Engineer: The target is Regulator of ribonuclease activity B domain-containing protein: MDLEDTRNLFANLRENTDWDINGPLLWGYFFVHSSAEPLQALADHLQAQGYSFVELFEQEPEEGGAPFHVLHVERVEIHDEASLDRRNQAFAALAAEKGVEDYDGMDVGPAPALQ

The starting antibody Fv, numbered sequentially along each chain, is: VH: EVQLVESGGGLVQPGGSLRLSCAASGFTFSDHYMNWVRQAPGKGLEWVGEIKTEYKGDTTHYAESVKGRFTISRDDSKNSLYLQMNSLKTEDTAVYYCARTTLIYEKGHHTILFDDPWGQGTTVTVSS VL: DIVMTQTPLSLSVTPGQPASISCKSSQSLIYHYNQILFNWVLQKPGQSPQRLIYEATNRSSGVPDRFSGSGSGTDFTLKISRVEAEDVGVYYCMQLYYPYTFGQGTKLEIK

The predicted pose of the binder on its target:
Amino acid sequence: MDLEDTRNLFANLRENTDWDINGPLLWGYFFVHSSAEPLQALADHLQAQGYSFVELFEQEPEEGGAPFHVLHVERVEIHDEASLDRRNQAFAALAAEKGVEDYDGMDVGPAPALQ
Amino acid sequence: EVQLVESGGGLVQPGGSLRLSCAASGFTFSDHYMNWVRQAPGKGLEWVGEIKTEYKGDTTHYAESVKGRFTISRDDSKNSLYLQMNSLKTEDTAVYYCARTTLIYEKGHHTILFDDPWGQGTTVTVSS
Amino acid sequence: DIVMTQTPLSLSVTPGQPASISCKSSQSLIYHYNQILFNWVLQKPGQSPQRLIYEATNRSSGVPDRFSGSGSGTDFTLKISRVEAEDVGVYYCMQLYYPYTFGQGTKLEIK
């Protein structure tokens, strides 16, 4: 994921939603690894930093590859293109530091009504 | 072939207890959330509750109508889901189905499937 | 709890004619940009329920392309372009915020 990817994401949000993209949104982050243990350790670390733990689950690839595990964490945040790009770089570095094979992506939704 | 088979239904008096089981095969049971859904005679579907995976601490969520009376549990070593029903009411009379939740990830997209197949159901009758 | 309101509750259709079922939720079902917590479920006579549509628009495997789902947010529609005898049953909309809730059901019959 690079700055062009984050620019494309924000362009899609401006074009296809009526959300306040300059305000708080629910940002999700995805990490993948061949086993669950490093992802659980990463989840514990991120929860201590104020991220919410959403899911940790095993996924079989659609084309018969080896199974892998997915960690999904989320937080209500304000991002622009530059801050999201910095987060992506930081999470890629964090994954490497924690022995997690990949920081695989992010998604975004409207801020929950109670936040 | 994915299969879910419910059992343990029967006739019970109001205030009584009953334990339902759901035996799973044909998929990795420990990777799925599991659900109970019921259908009263001649009525629509009502979700009863869900139990998550071990990674989520086997946490449960319940419909308000059963909260405090019903307990969902699982035994991954036996590929089995359970519903302990206490303080039964006539309103709990229904066919009880089990069903799984499947989580699917493709880069940047997370799908939650309330997945097929459902079990064939087991009938609980609460009658005085 | 999120209330799911279906209309109509009963539908009688001549074979080959289209059918349309509406479902409204009491709050938005959008969780993420690409994730809508809404399904359509069919229960054929004497059978267990089966999923027809997930995330409002995606047909489950084996569902004929005459079934289509549309909508987002709070307003959802299931359409059957040409009703066949095998389509008889009760159609439920369902939302996937806790606690999960279903609509009242729409009974589809053949005239």

Analyst: All structures and binding outcomes here are computed, and none has been tested experimentally.

Engineer: VL Y33I replaces a CDR-L1 tyrosine that touches target Leu13, Thr17 and Trp19 and hydrogen-bonds to Asn16 and, backbone to backbone, Val108. Keep, cut, or indifferent?

Analyst: Keep; predicted binding improves, making this the working design. Isoleucine retains Thr17, Trp19 and the backbone bond. A compact hydrophobic side chain apparently suits this patch, even without the Asn16 bond.

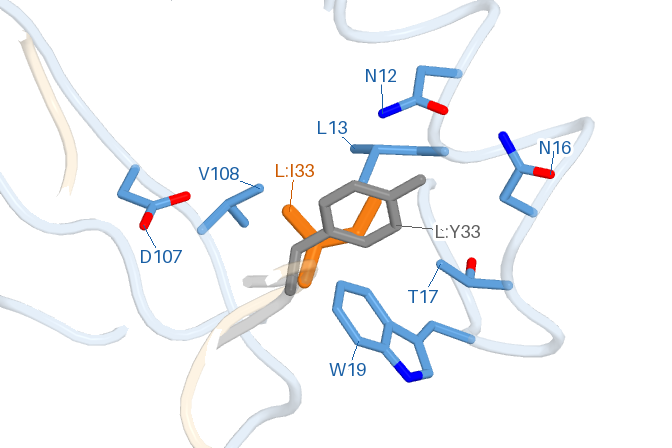
VL Y33I, with the old side chain gray, the new one orange, and target residues including Thr17, Trp19 and Val108 blue. Here and below, any dashes link polar atoms that lie close in one sampled model; the text counts only contacts that most of the models share.

Engineer: VH Gly108 in CDR-H3 grazes target Phe30 and the strand from Asp104 to Asp107. Is binding lower or higher after G108I?

Analyst: Far lower, by prediction. The complex cannot be placed reliably, so there are no new contacts to read. There is probably no room for a branched side chain.

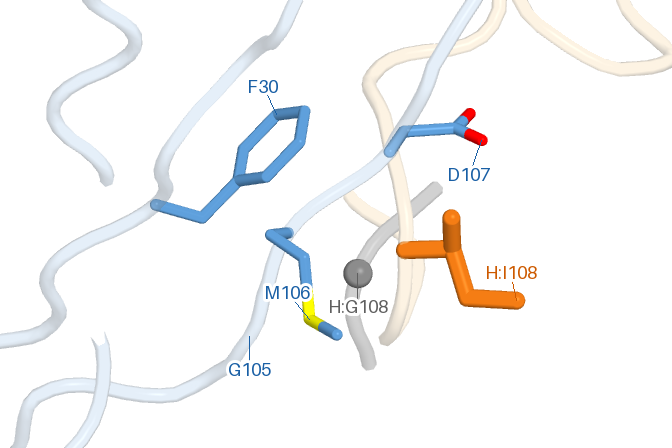
VH G108I laid onto the earlier design's pose, beside target Phe30, Gly105, Met106 and Asp107.

Engineer: VH Tyr33 in CDR-H1 rests against target Glu55 and hydrogen-bonds to it. What is the net effect of Y33W?

Analyst: Essentially none on modelled binding, so tyrosine stays. Tryptophan makes both interactions, and its larger ring seems to add nothing.

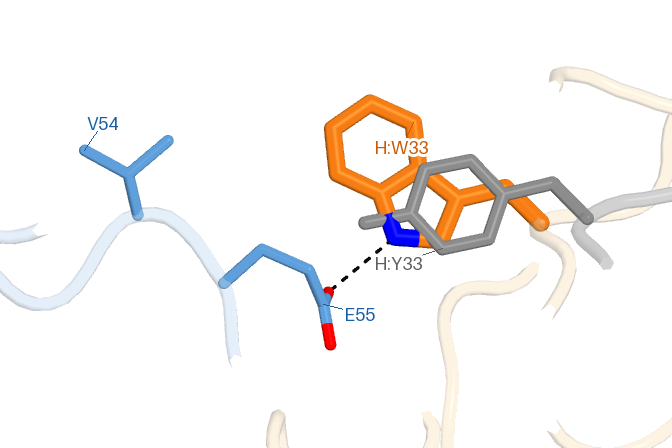
VH Y33W beside target Val54 and Glu55.

Engineer: VL His32 in CDR-L1 hydrogen-bonds to target Asp107 and lies against it and Val108. Your call on H32G?

Analyst: Cut; predicted binding is much worse, and no dependable arrangement emerges. Glycine removes the hydrogen-bonding side chain and may also loosen the loop.

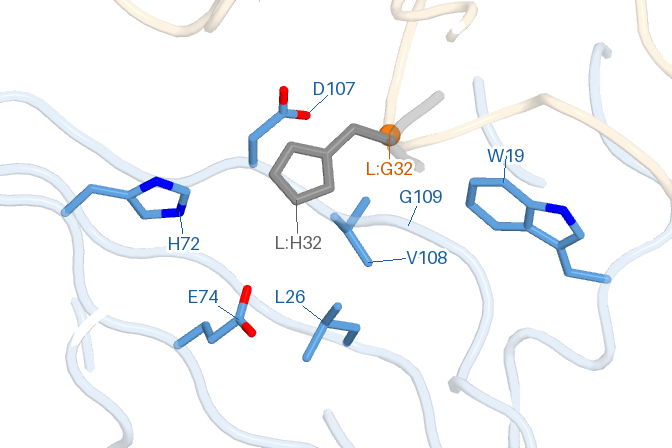
VL H32G near target His72, Asp107 and Val108.

Engineer: VH Lys56 in CDR-H2 touches target Phe53 and hydrogen-bonds to the Val54 backbone. Does K56N lower or raise binding?

Analyst: It raises predicted binding greatly and joins the working design. Asparagine keeps Phe53 and bonds to the target Leu56 backbone instead. A short amide probably fits this strand better than a long, flexible lysine. Elsewhere, VH Asp31 gains contact with target Glu58, and VL Tyr31 with target His72.

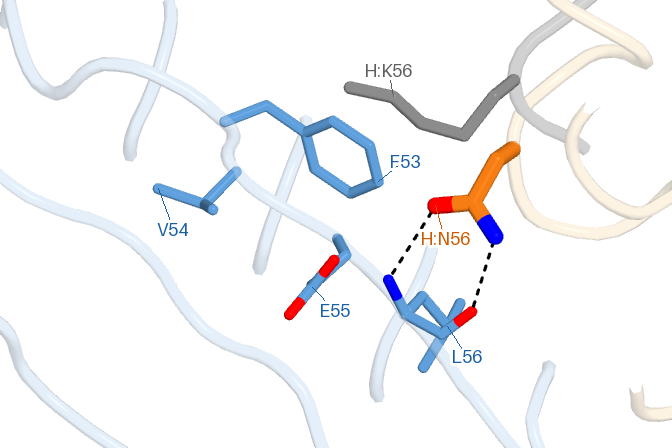
VH K56N along target Phe53, Val54, Glu55 and Leu56.

Engineer: Back at VL His32, against target Asp107 and Val108, what is the net effect of H32S?

Analyst: A net gain in computed binding, so it carries forward. Serine gives up histidine's packing but keeps the Asp107 bond, and VL Asn34 now bonds to that aspartate too. A small donor may leave its neighbor room to approach. Meanwhile, VH Tyr55 loses its hydrogen bond to target His69.

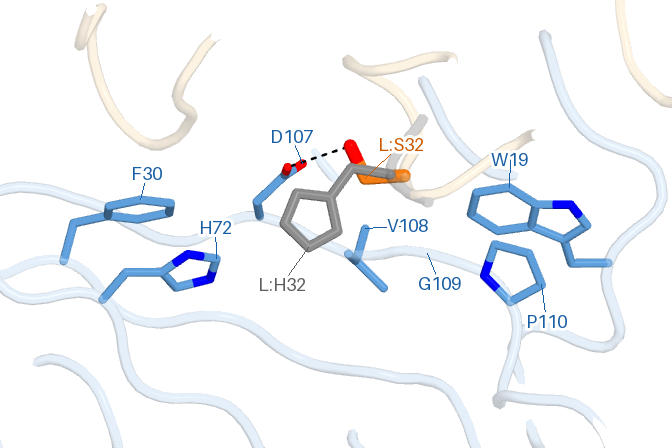
VL H32S near target Asp107, Val108 and Gly109.

Engineer: VH Asn56 now contacts target Phe53 and the Leu56 backbone. Keep, cut, or indifferent on N56H?

Analyst: Cut; expected binding worsens. Histidine still touches Phe53 but misses the backbone bond, and VH Tyr55 loses contact with target His69. The ring likely cannot reproduce the amide's hydrogen-bond geometry.

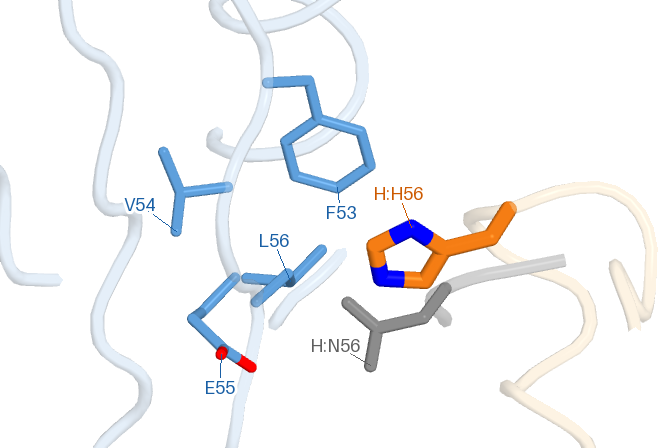
VH N56H beside target Phe53 and Leu56.

Engineer: VL Ile30 in CDR-L1 leans on target Pro110. Is binding lower or higher with I30V?

Analyst: Neither; the prediction is about the same, and isoleucine stays. Valine only brushes target Trp19 and Pro110, suggesting that close packing here contributes little.

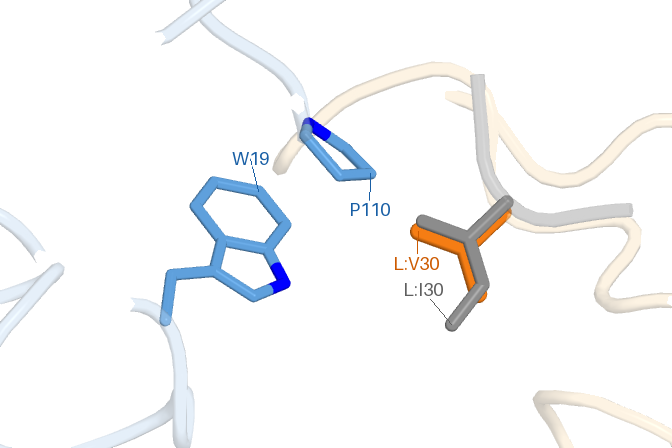
VL I30V near target Trp19 and Pro110.

Engineer: VL Ser32 hydrogen-bonds to target Asp107. What does S32W do overall?

Analyst: It gives a net loss in predicted binding. Tryptophan spreads across target Leu26, Trp27, Gly28, His72, Asp107 and Val108, but neither it nor VL Asn34 hydrogen-bonds to Asp107. The extra packing apparently cannot compensate for depriving that carboxylate of its partners.

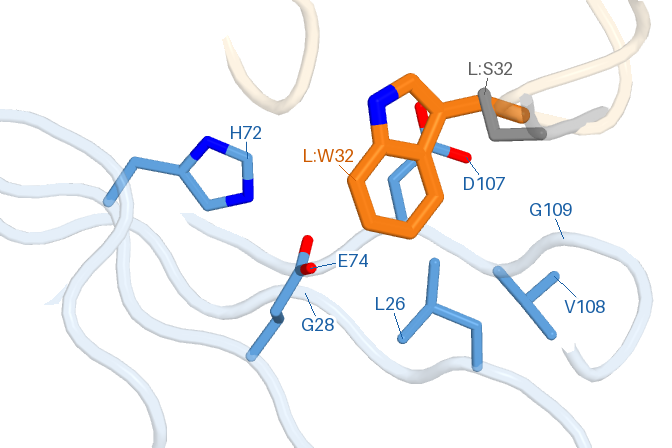
VL S32W among target Leu26, His72, Asp107 and Val108.

Engineer: VH Tyr105 in CDR-H3 nestles against target Phe30, Phe57, Phe68 and Val70, bonding to Asp104 and, through its own backbone, Gln59. Your call on Y105W?

Analyst: Indifferent; modelled binding is flat, so tyrosine stays. Tryptophan preserves both bonds and most of the packing, trading target Phe68 for Gly105. Either aromatic seems able to cover this hydrophobic patch while offering a donor.

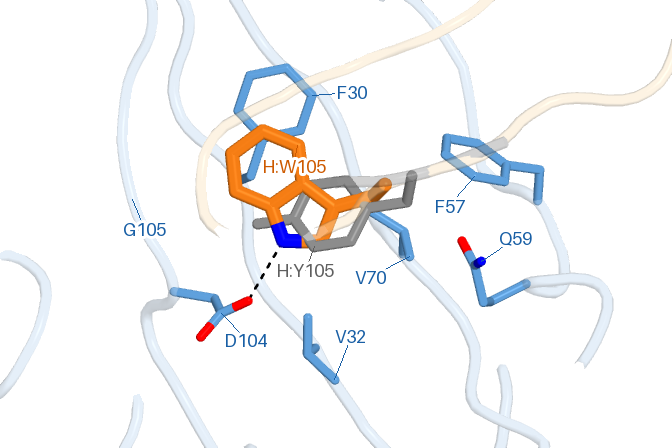
VH Y105W among target Phe30, Phe57, Gln59, Val70 and Asp104.

Engineer: VL Tyr31 in CDR-L1 touches target Leu26 and hydrogen-bonds to Glu74. Lower or higher after Y31H?

Analyst: Neither, as predicted, and the working design stands. Histidine loses Leu26 but keeps the Glu74 bond, which may be the more useful interaction.

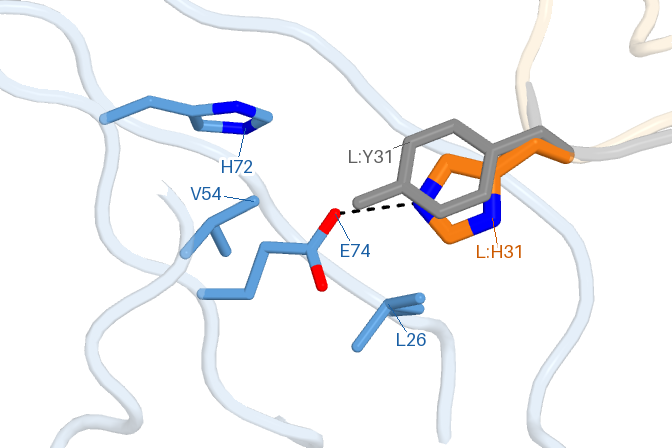
VL Y31H near target Leu26, His72 and Glu74.

Engineer: VH Leu103 in CDR-H3 sits against target Glu55 and Phe57. What is the net effect of L103P?

Analyst: No real change in expected binding, so leucine stays. Proline holds only Phe57, while VH Asn56 picks up contact with Glu55. The loop appears to tolerate proline's restricted backbone.

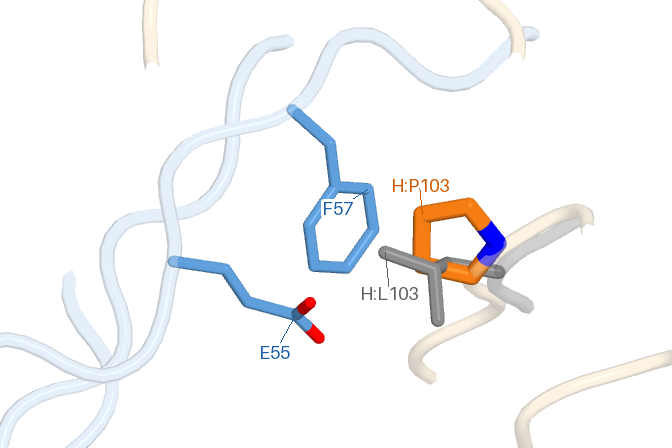
VH L103P beside target Glu55 and Phe57.

Engineer: VL Asn34 in CDR-L1 touches and hydrogen-bonds to target Asp107. Keep, cut, or indifferent on N34V?

Analyst: Indifferent; computed binding holds level, and asparagine stays. Valine hardly reaches Asp107, so this second bond looks dispensable while VL Ser32 is present. It is therefore unlikely to explain serine's advantage by itself.

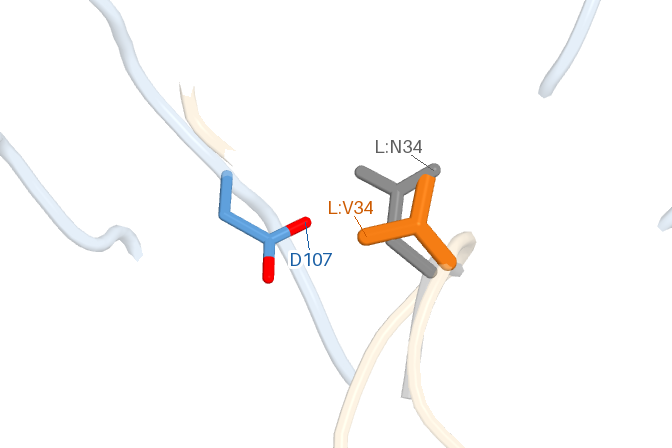
VL N34V beside target Asp107.

Engineer: In the working design, VL Ile33 contacts target Leu13 and Trp19 and shares a backbone bond with Val108. Does binding fall or rise with I33A?

Analyst: It is predicted to fall, so isoleucine stays. Alanine preserves the backbone bond but loses both hydrophobic contacts, presumably because a methyl group is too short to reach them.

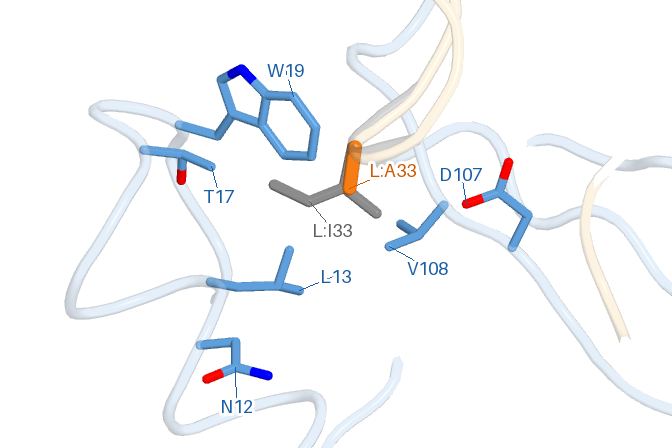
VL I33A near target Leu13, Trp19 and Val108.

Engineer: VH Tyr33 still touches and bonds to target Glu55. What is the net result of Y33N?

Analyst: No net effect is predicted, and tyrosine remains. Asparagine keeps the bond without the packing. Glu55 also gains a bond from VH Asn56 and loses one from VH His110, suggesting that it accepts different sets of donors.

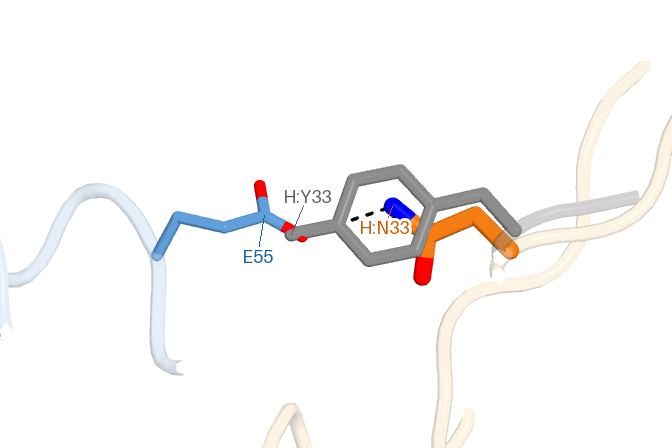
VH Y33N beside target Glu55.

Engineer: VH Tyr55 in CDR-H2 lies against target Ala36, Leu56 and His69. What is your call on Y55F?

Analyst: Indifferent; predicted binding is about the same, so the substitution is left out. Phenylalanine makes the same contacts, implying that the ring serves without the hydroxyl.

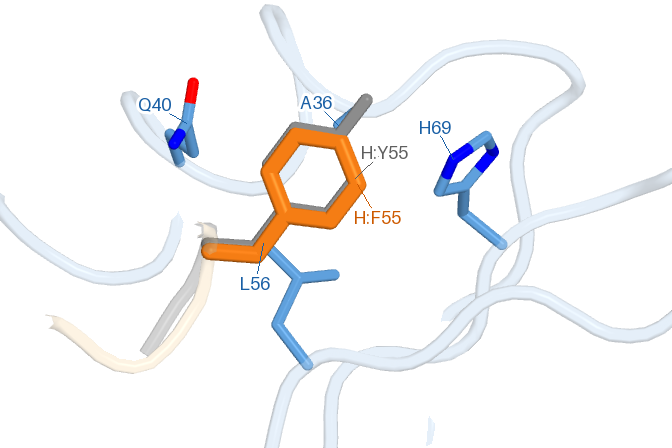
VH Y55F near target Ala36, Gln40, Leu56 and His69.

Engineer: Which design ranks best overall?

Analyst: The one carrying VL Y33I + VH K56N + VL H32S. Its predicted binding is far better than the starting design's, and its interface is modelled with confidence.

Its sequence is: VH: EVQLVESGGGLVQPGGSLRLSCAASGFTFSDHYMNWVRQAPGKGLEWVGEIKTEYNGDTTHYAESVKGRFTISRDDSKNSLYLQMNSLKTEDTAVYYCARTTLIYEKGHHTILFDDPWGQGTTVTVSS VL: DIVMTQTPLSLSVTPGQPASISCKSSQSLIYSINQILFNWVLQKPGQSPQRLIYEATNRSSGVPDRFSGSGSGTDFTLKISRVEAEDVGVYYCMQLYYPYTFGQGTKLEIK

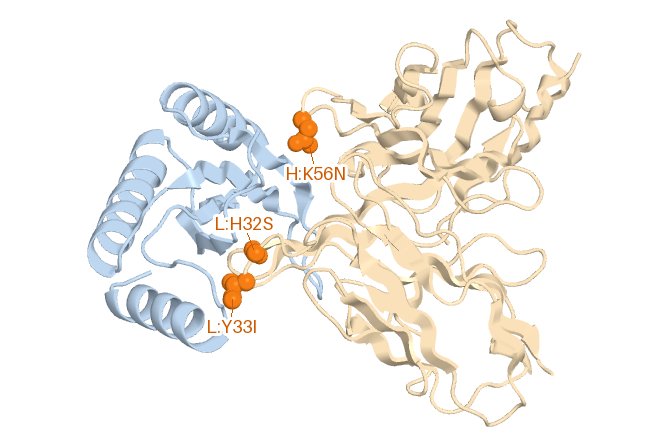
The whole final complex, with the target pale blue, the binder pale orange, and the side chains that differ from the start as orange spheres.

Engineer: What does this target want from a binder?

Analyst: The predictions favor compact polar side chains along the target's strands, with hydrophobic ones sized to the patches nearby. The clearest preferences are asparagine at VH 56 for the target Leu56 backbone, serine at VL 32 for target Asp107, and isoleucine at VL 33 for target Leu13 and Trp19.

Other contacts allow some choice. VH 105 covers target Phe30, Phe57 and Val70 with tyrosine or tryptophan, and VH 55 takes tyrosine or phenylalanine. Different donors serve at VH 33 for target Glu55 and at VL 31 for target Glu74. Every variant at those positions keeps the ring or the bond in question, so whether it is essential remains open. VL 30, VL 34 and VH 103 each tolerate reduced contact.

The predictions disfavor bulk in place of VH Gly108, glycine or tryptophan at VL 32, alanine or tyrosine at VL 33, and lysine or histidine at VH 56. On this surface, a good fit and a well-placed hydrogen bond appear to count for more than broader contact.